Engineer: The target is bacterial ribosomal RNA large subunit methyltransferase H, with this sequence: MLRIHYIFVGKLKTPFWRSAADHYDNRIKRWYKCRETIIRDGAGKDPSEKIAREGRAILSKITPGDLVICLDEHGRTMTSTGLAHTLQTWFEHPAKAPCFVIGGAYGLDQQVLDRADILLSLGPMTLPHELARVTLLEQLYRAGTILKKIPYHHA

The starting design is a 63-residue minibinder: SSLAEKIKKFLEKASKSKNPGKALEDFLKDLFKDDGLTVEDIIEVLHEFFDYFEKNYPNFSFR

Predicted complex (target, then binder):
């Protein structure tokens, strides 16, 4: 079974975001073996120190089998159809499987961005960080429906 | 029916917003406060939001 790894900073705190994420995750799990790694929010008041601590924790959870895709607003863009075909290509990688990384409220530290194999953007708008996670899961579900020709993409 | 009308009105407003993602979050917060939301309600809102913006803003999906 094809494999996906998620590395997320913090738990979803908003009930309707948790419900939405669970909905898409349960559907994605029908197609892929999913592993989720939750990084604890960085301690302290200084945003720079928080993301540095989070970054070190993220790097410690990346494994040799991970193709690291960091969510970053300055990353590569693509359509939903483009993501579907790109995801298929990632699953054809001879040694690695996709590992999606989403930071906390202050984003990802540079050390994590430097490690990334791919920087991916979730569209033209700035997203609240919980919505960014829900958006990734919805887009992965949407990509799967495109590849499997399941009616959803234009619903 | 009532939810469908609220979504349509929200999408028209959000399409004029400089921050549609924040507008979506605020819309869901308001709906959740009033009557609570079923999972089906949340998913319907999200389907309509992403579908609307992808269709009407070709660069929306992943910038």
């Amino acid at each position: 079974m094809l494999r996906i790894h998620y590395i997320f900073v913090g738990k979803l705190k908003t009930p309707f975001w948790r419900s939405a994420a669970d909905h898409y995750d349960n559907r994605i799990k029908r197609w892929y073996k999913c592993r989720e790694t939750i990084i604890r929010d960085g301690a302290g008041k200084d945003p720079s120190e928080k993301i540095a601590r989070e970054g070190r924790a993220i790097l410690s959870k990346i494994t040799p089998g991970d193709l690291v895709i960091c969510l970053d607003e300055h990353g590569r863009t693509m359509t939903s159809t483009g993501l579907a075909h790109t995801l298929q290509t990632w699953f054809e990688h001879p040694a690695k499987a996709p590992c999606f990384v989403i930071g906390g409220a202050y984003g990802l530290d540079q050390q994590v961005l430097d490690r990334a194999d791919i920087l991916l953007s979730l569209g033209p708008m700035t997203l609240p960080h919980e919505l960014a996670r829900v958006t990734l899961l919805e887009q992965l579900y949407r990509a799967g429906t495109i590849l499997k020709k399941i009616p959803y993409h234009h619903a | 029916s009532s939810l469908a009308e609220k979504i349509k009105k929200f999408l028209e407003k959000a399409s004029k917003s400089k921050n549609p993602g924040k507008a979506l979050e605020d819309f869901l917060k308001d709906l959740f406060k009033d009557d609570g939301l079923t999972v089906e309600d949340i998913i319907e809102v999200l389907h309509e939001f992403f579908d609307y913006f992808e269709k009407n803003y070709p660069n929306f999906s992943f910038r």

Analyst: All structures and effects here are computed predictions, judged at the binding interface rather than measured.

Engineer: Is Asn59Gly likely to make the binder stickier toward the target?

Analyst: No, binding is likely unchanged. Asn59, in a binder loop, only grazes target Pro124, and glycine just brushes Pro124 and Thr77. The side chain apparently contributes little. The starting design remains the running best.

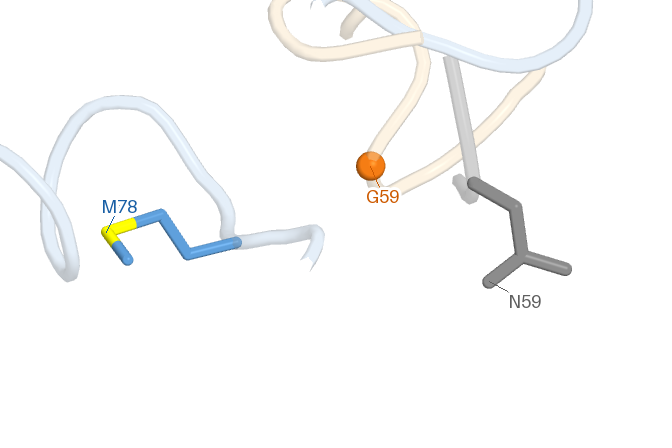
Asn59Gly near target Met78, with the old side chain gray, the new one orange and target residues blue. The close-ups each come from a single predicted structure, whose polar contacts are dashed; the text counts only contacts that most of the models share.

Engineer: Does Leu24Met leave the binder's affinity intact?

Analyst: No, predicted affinity drops sharply. Leu24, in the binder's second helix, rests against target Trp17 and Leu131, while the methionine variant cannot be placed reliably on the target. Both residues are hydrophobic, so this spot may need leucine's compact, branched shape. Leucine stays.

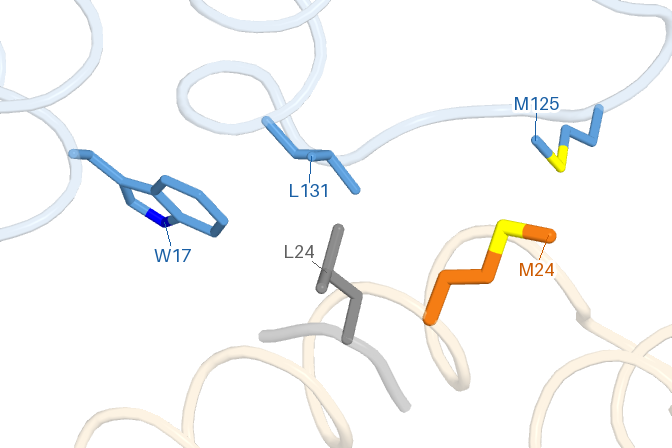
Leu24Met with target Trp17, Met125 and Leu131.

Engineer: Suppose Leu28Met were present. Would this become a poorer binder?

Analyst: No, it is predicted to be a better one. One turn further along that helix, both leucine and methionine lie against target Phe16 and Trp17, while binder Phe32 loses touch with target Pro15. No new contact explains the gain, though a flexible, sulfur-bearing chain may settle better against the aromatic rings. This variant becomes the running best.

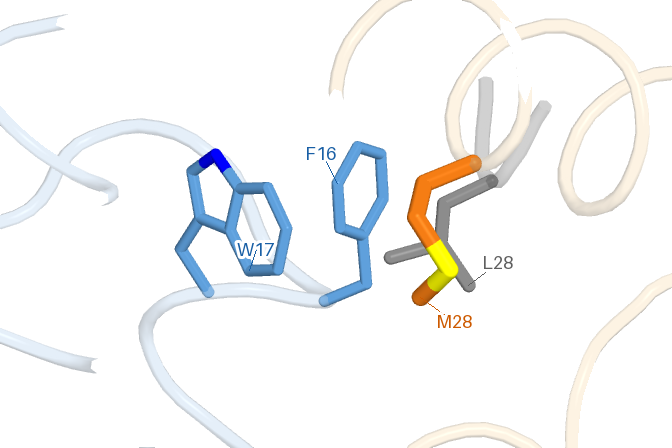
Leu28Met with target Phe16 and Trp17.

Engineer: Would you classify Ile42Gly as affinity-enhancing, affinity-reducing or neutral?

Analyst: Affinity-reducing, by prediction. Ile42, in the binder's third helix, covers target Phe16, which glycine hardly reaches. Binder Ile43 and Leu46 pick up contact with that ring, but Lys29 leaves it, and binder Glu25 loses its hydrogen bond to target Trp17. Glycine probably leaves a gap and may loosen the helix, so isoleucine is kept.

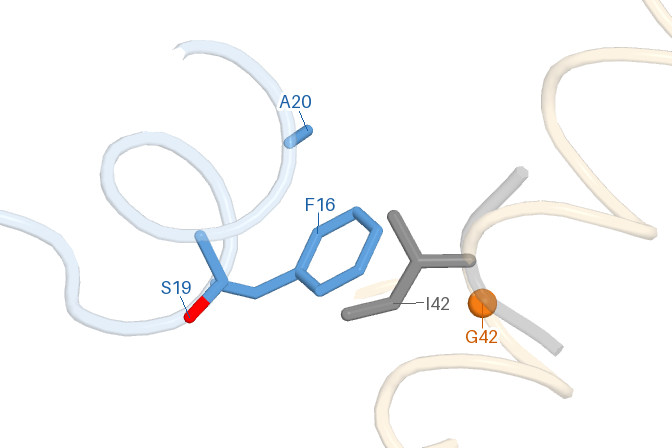
Ile42Gly with target Phe16, Ser19 and Ala20.

Engineer: Which bin does Phe32Glu go in: stronger binder, weaker binder or no change?

Analyst: Stronger binder, as modelled. Position 32, in the binder's second helix, touches target Phe16 with either side chain, and binder Leu37 now reaches Phe16 too. Glutamate forms no new salt bridge, so perhaps removing the bulky ring lets the neighboring loop close in. The running best now carries Met28 and Glu32.

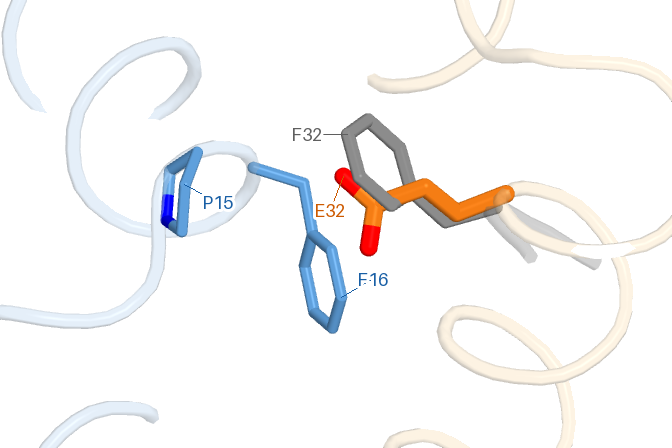
Phe32Glu with target Pro15 and Phe16.

Engineer: Is Phe62Trp likely to make the binder stickier?

Analyst: No, it is likely about as sticky as before. Phe62, in the binder's tail, meets target Leu83, Leu122 and Gln139, and tryptophan keeps only Leu122. The larger ring seems tolerated without offering any advantage, so phenylalanine remains.

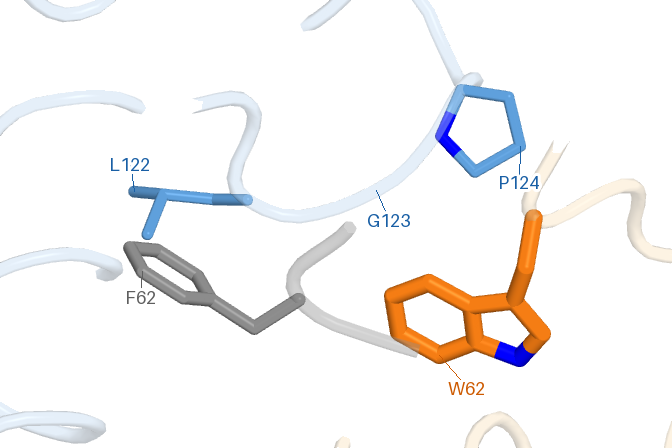
Phe62Trp with target Leu122, Gly123 and Pro124, the old binder laid onto the new pose.

Engineer: Does affinity survive Phe49Ile intact?

Analyst: No, computed affinity falls steeply. Phe49, in the binder's third helix, leans on target Met125, whereas isoleucine makes no consistent target contact. The binder shifts: its Leu24 and Glu25 leave target Trp17, and its Glu32 moves there instead, close to the like charge of target Glu130. The ring may help hold the binder in register, and it stays.

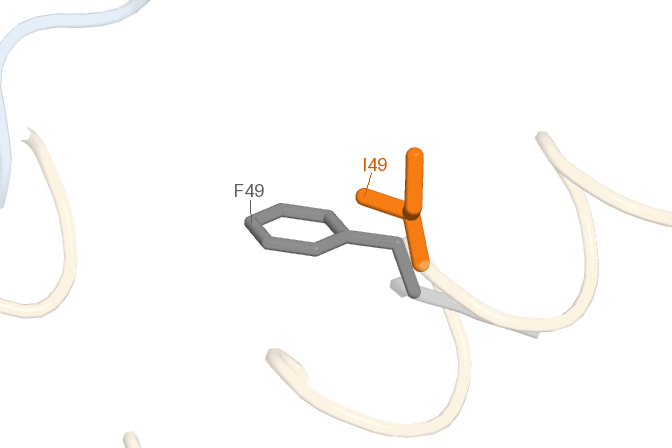
Phe49Ile, the old binder laid onto the new pose, with no target residue close enough to be drawn.

Engineer: With Phe60Leu, would this be a poorer binder?

Analyst: No, it is expected to be about as good as before. In the binder's tail, leucine sits against target Pro124 just as phenylalanine does, suggesting that this nonpolar contact needs no aromatic ring. The running best keeps Phe60.

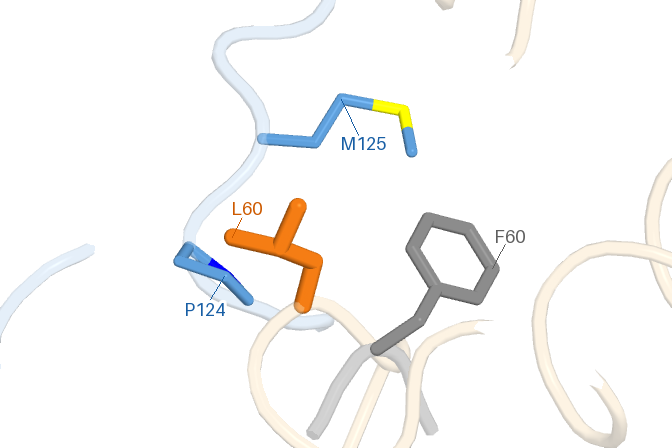
Phe60Leu with target Pro124 and Met125.

Engineer: Is Leu46Met affinity-enhancing, affinity-reducing or neutral?

Analyst: Neutral in the predictions. This third-helix position keeps its contact with target Trp17 and trades target Tyr24 for Val134. Binder His47 rearranges its hydrogen bonds, while binder Phe50 loses contact with target Glu138. The gains and losses seem to cancel, and Leu46 is retained.

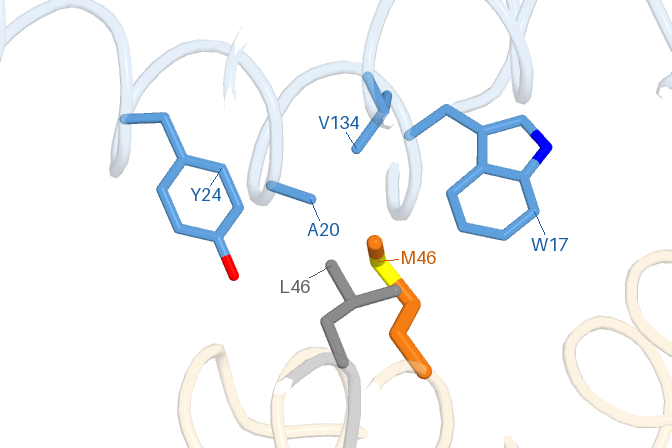
Leu46Met with target Trp17, Ala20, Tyr24 and Val134.

Engineer: Where does Gly21His fall: stronger, weaker or no change?

Analyst: A much weaker binder is predicted. Gly21, in the binder's second helix, lightly touches target Met125, Leu127, Pro128 and Leu131. Histidine presses against Leu127 and Leu131, but binder Phe49 comes off target Met125 and binder Phe60 off Pro124. The added bulk probably props the surfaces apart. Glycine stays.

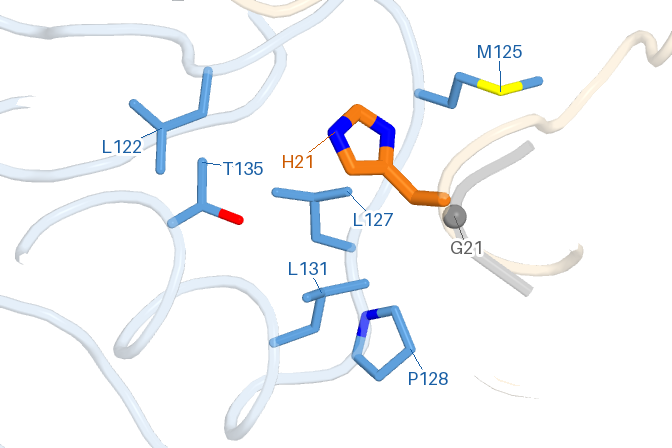
Gly21His with target Met125, Leu127, Pro128 and Leu131.

Engineer: Is Gly21Asp likely to make it stickier?

Analyst: No, likely far less sticky. Glycine's close approach gives way to a complex with no dependable predicted arrangement. Aspartate is smaller than histidine, but would still crowd the site and put a charge against nonpolar target residues. The swap is dropped.

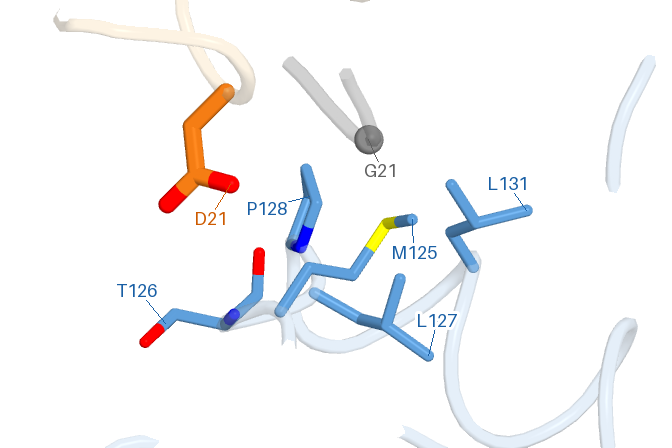
Gly21Asp laid onto the earlier design's pose, with target Met125, Leu127, Pro128 and Leu131.

Engineer: Does Pro20Tyr preserve affinity?

Analyst: No, modelled affinity drops. Pro20, in the binder's second helix, nestles against target Met125, while tyrosine only skims Pro124. Binder Phe49 and Phe60 also lose their contacts with this target loop. Proline's compact ring seems to fit where a long aromatic one does not, so it remains.

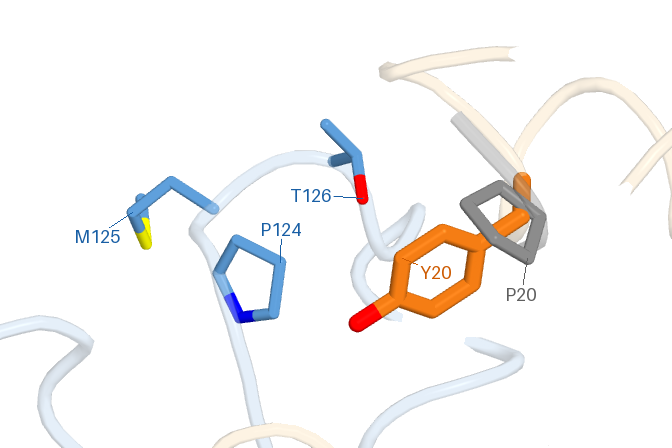
Pro20Tyr with target Pro124, Met125 and Thr126.

Engineer: Suppose the binder had Gly21Gln. Would it be poorer?

Analyst: Yes, far poorer by prediction. Where glycine lies close to the target's loop, glutamine yields no trustworthy binding arrangement. It is uncharged, so charge alone cannot account for the results here. With histidine, aspartate and glutamine all faring badly, lack of room is the simplest inference. Gly21 is kept.

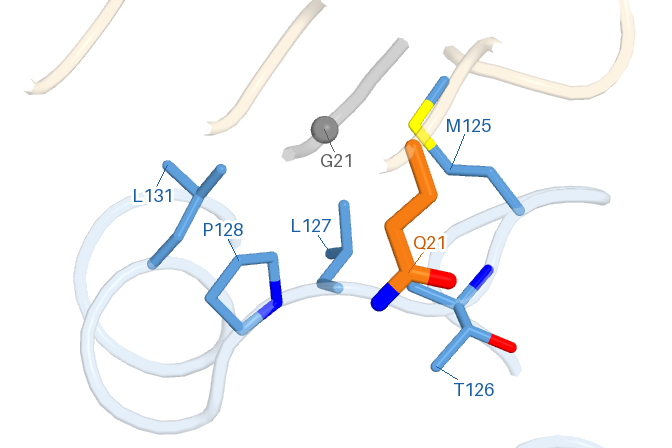
Gly21Gln laid onto the earlier design's pose, with target Met125, Leu127, Pro128 and Leu131.

Engineer: How would you classify Phe50Lys: enhancing, reducing or neutral?

Analyst: Strongly affinity-reducing, as computed. Phe50, in the binder's third helix, lies across target Thr135 and Glu138, and with lysine the binder's placement becomes uncertain. Lysine could in principle pair with Glu138, but losing the broad ring and partly burying a charge probably cost more. The running best is unchanged.

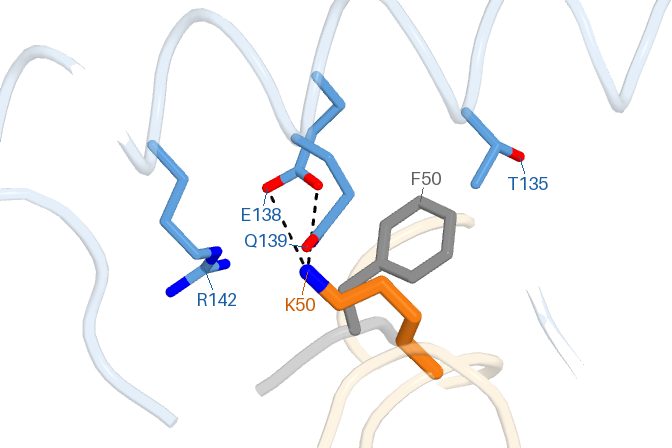
Phe50Lys with target Thr135, Glu138, Gln139 and Arg142.

Engineer: Sort Ile43Trp: stronger binder, weaker binder or no change?

Analyst: Much weaker, the predictions say. Ile43, in the binder's third helix, fits against target Ala20, His23 and Tyr24. Tryptophan gives up Ala20 and reaches target Arg27, Tyr141 and Tyr152. However, binder Asp51 loses its salt bridge to target Arg142, binder His47 its hydrogen bond to the Tyr152 backbone, and binder Phe49 its contact with Met125. The large ring seems to gain its own contacts by displacing the helix, and isoleucine stays.

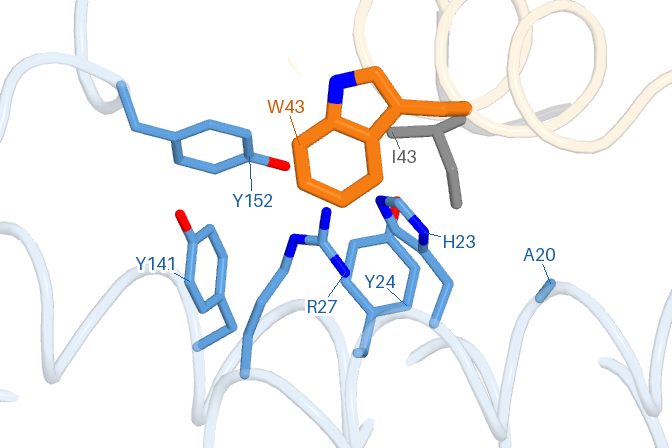
Ile43Trp with target Ala20, His23, Tyr24, Arg27, Tyr141 and Tyr152.

Engineer: Would Phe50Met be likely to make the binder stickier?

Analyst: No, likely less sticky. Methionine still touches target Thr135 and Glu138, but binder His47 loses its hydrogen bond to the backbone of target Tyr152, and binder Glu25 comes near the like-charged target Glu130. A flexible nonpolar chain seems only a partial substitute for a flat ring. The swap is not carried forward.

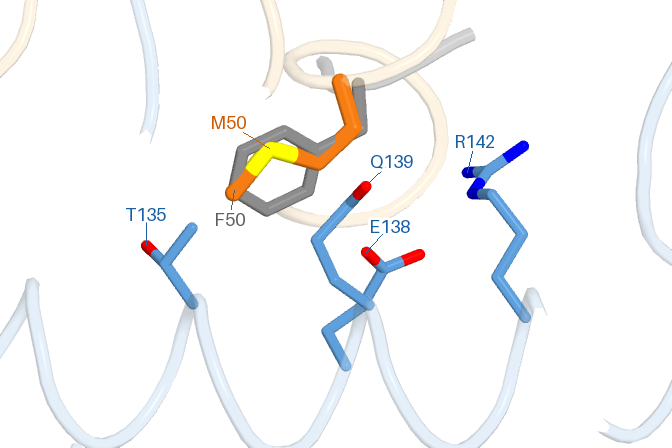
Phe50Met with target Thr135, Glu138, Gln139 and Arg142.

Engineer: Does Phe50Tyr leave affinity as it was?

Analyst: No, predicted affinity actually increases. Tyrosine keeps the ring against target Thr135 and Glu138 and adds a hydrogen bond to Thr135, while binder Phe62 gains contact with target Met125. The hydroxyl probably helps because it finds a polar partner without sacrificing the ring's fit. This becomes the running best.

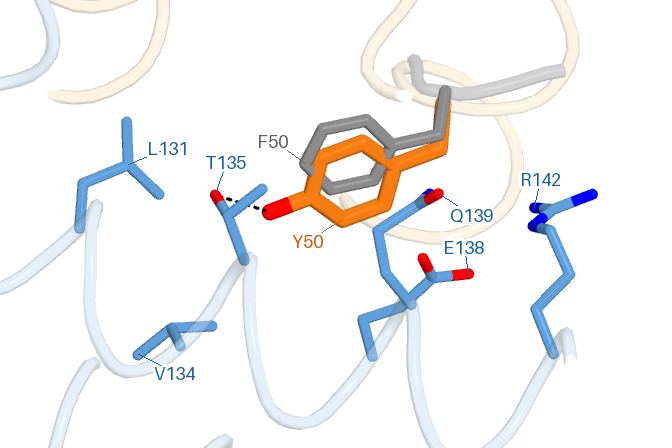
Phe50Tyr with target Leu131, Val134, Thr135, Glu138, Gln139 and Arg142.

Engineer: Which design is best overall?

Analyst: The one combining Leu28Met, Phe32Glu and Phe50Tyr. It is predicted to bind far better than the start, with a confidently modelled interface. Its sequence is: SSLAEKIKKFLEKASKSKNPGKALEDFMKDLEKDDGLTVEDIIEVLHEFYDYFEKNYPNFSFR

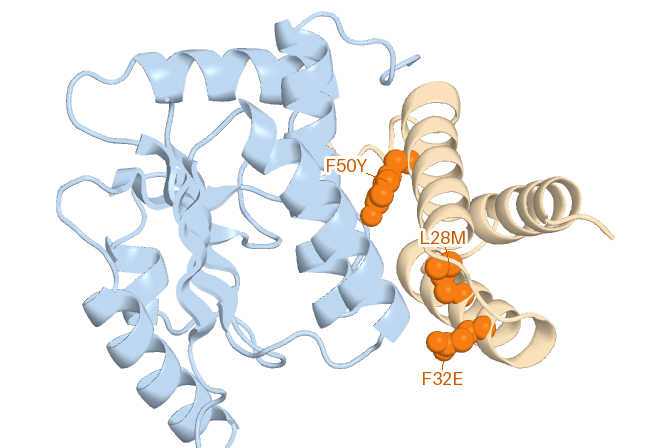
The whole final complex, with the target pale blue, the binder pale orange and the side chains that differ from the start as orange spheres.

Engineer: What does this target want from a binder?

Analyst: The predictions favor well-fitted nonpolar cover for target Phe16 and Trp17, supplied by binder Leu24, Met28, Leu37, Ile42 and Leu46, with Glu25 hydrogen bonding to Trp17. At the edge of that patch, binder position 32 does better with glutamate than phenylalanine.

Against the target's loop around Met125, they favor compact Pro20 and Gly21 in the binder. Phe49 is also worth keeping, although it is not among the final design's steady contacts.

Further along the binder's third helix, they favor a medium-sized Ile43 and an aromatic ring at position 50, preferably tyrosine bonded to target Thr135. The final model also links binder His47 to target Tyr152, Asp51 to Arg142 and Glu54 to Ser80, though no trial swaps those residues. Binder positions 46, 59, 60 and 62 tolerate the swaps tried.

The predictions argue against added bulk at binder positions 20, 21 and 43, stripping the side chain from 42, and removing the rings at 49 and 50. Even a mild swap depends on its setting: leucine to methionine is predicted to help at 28, change little at 46 and badly weaken binding at 24.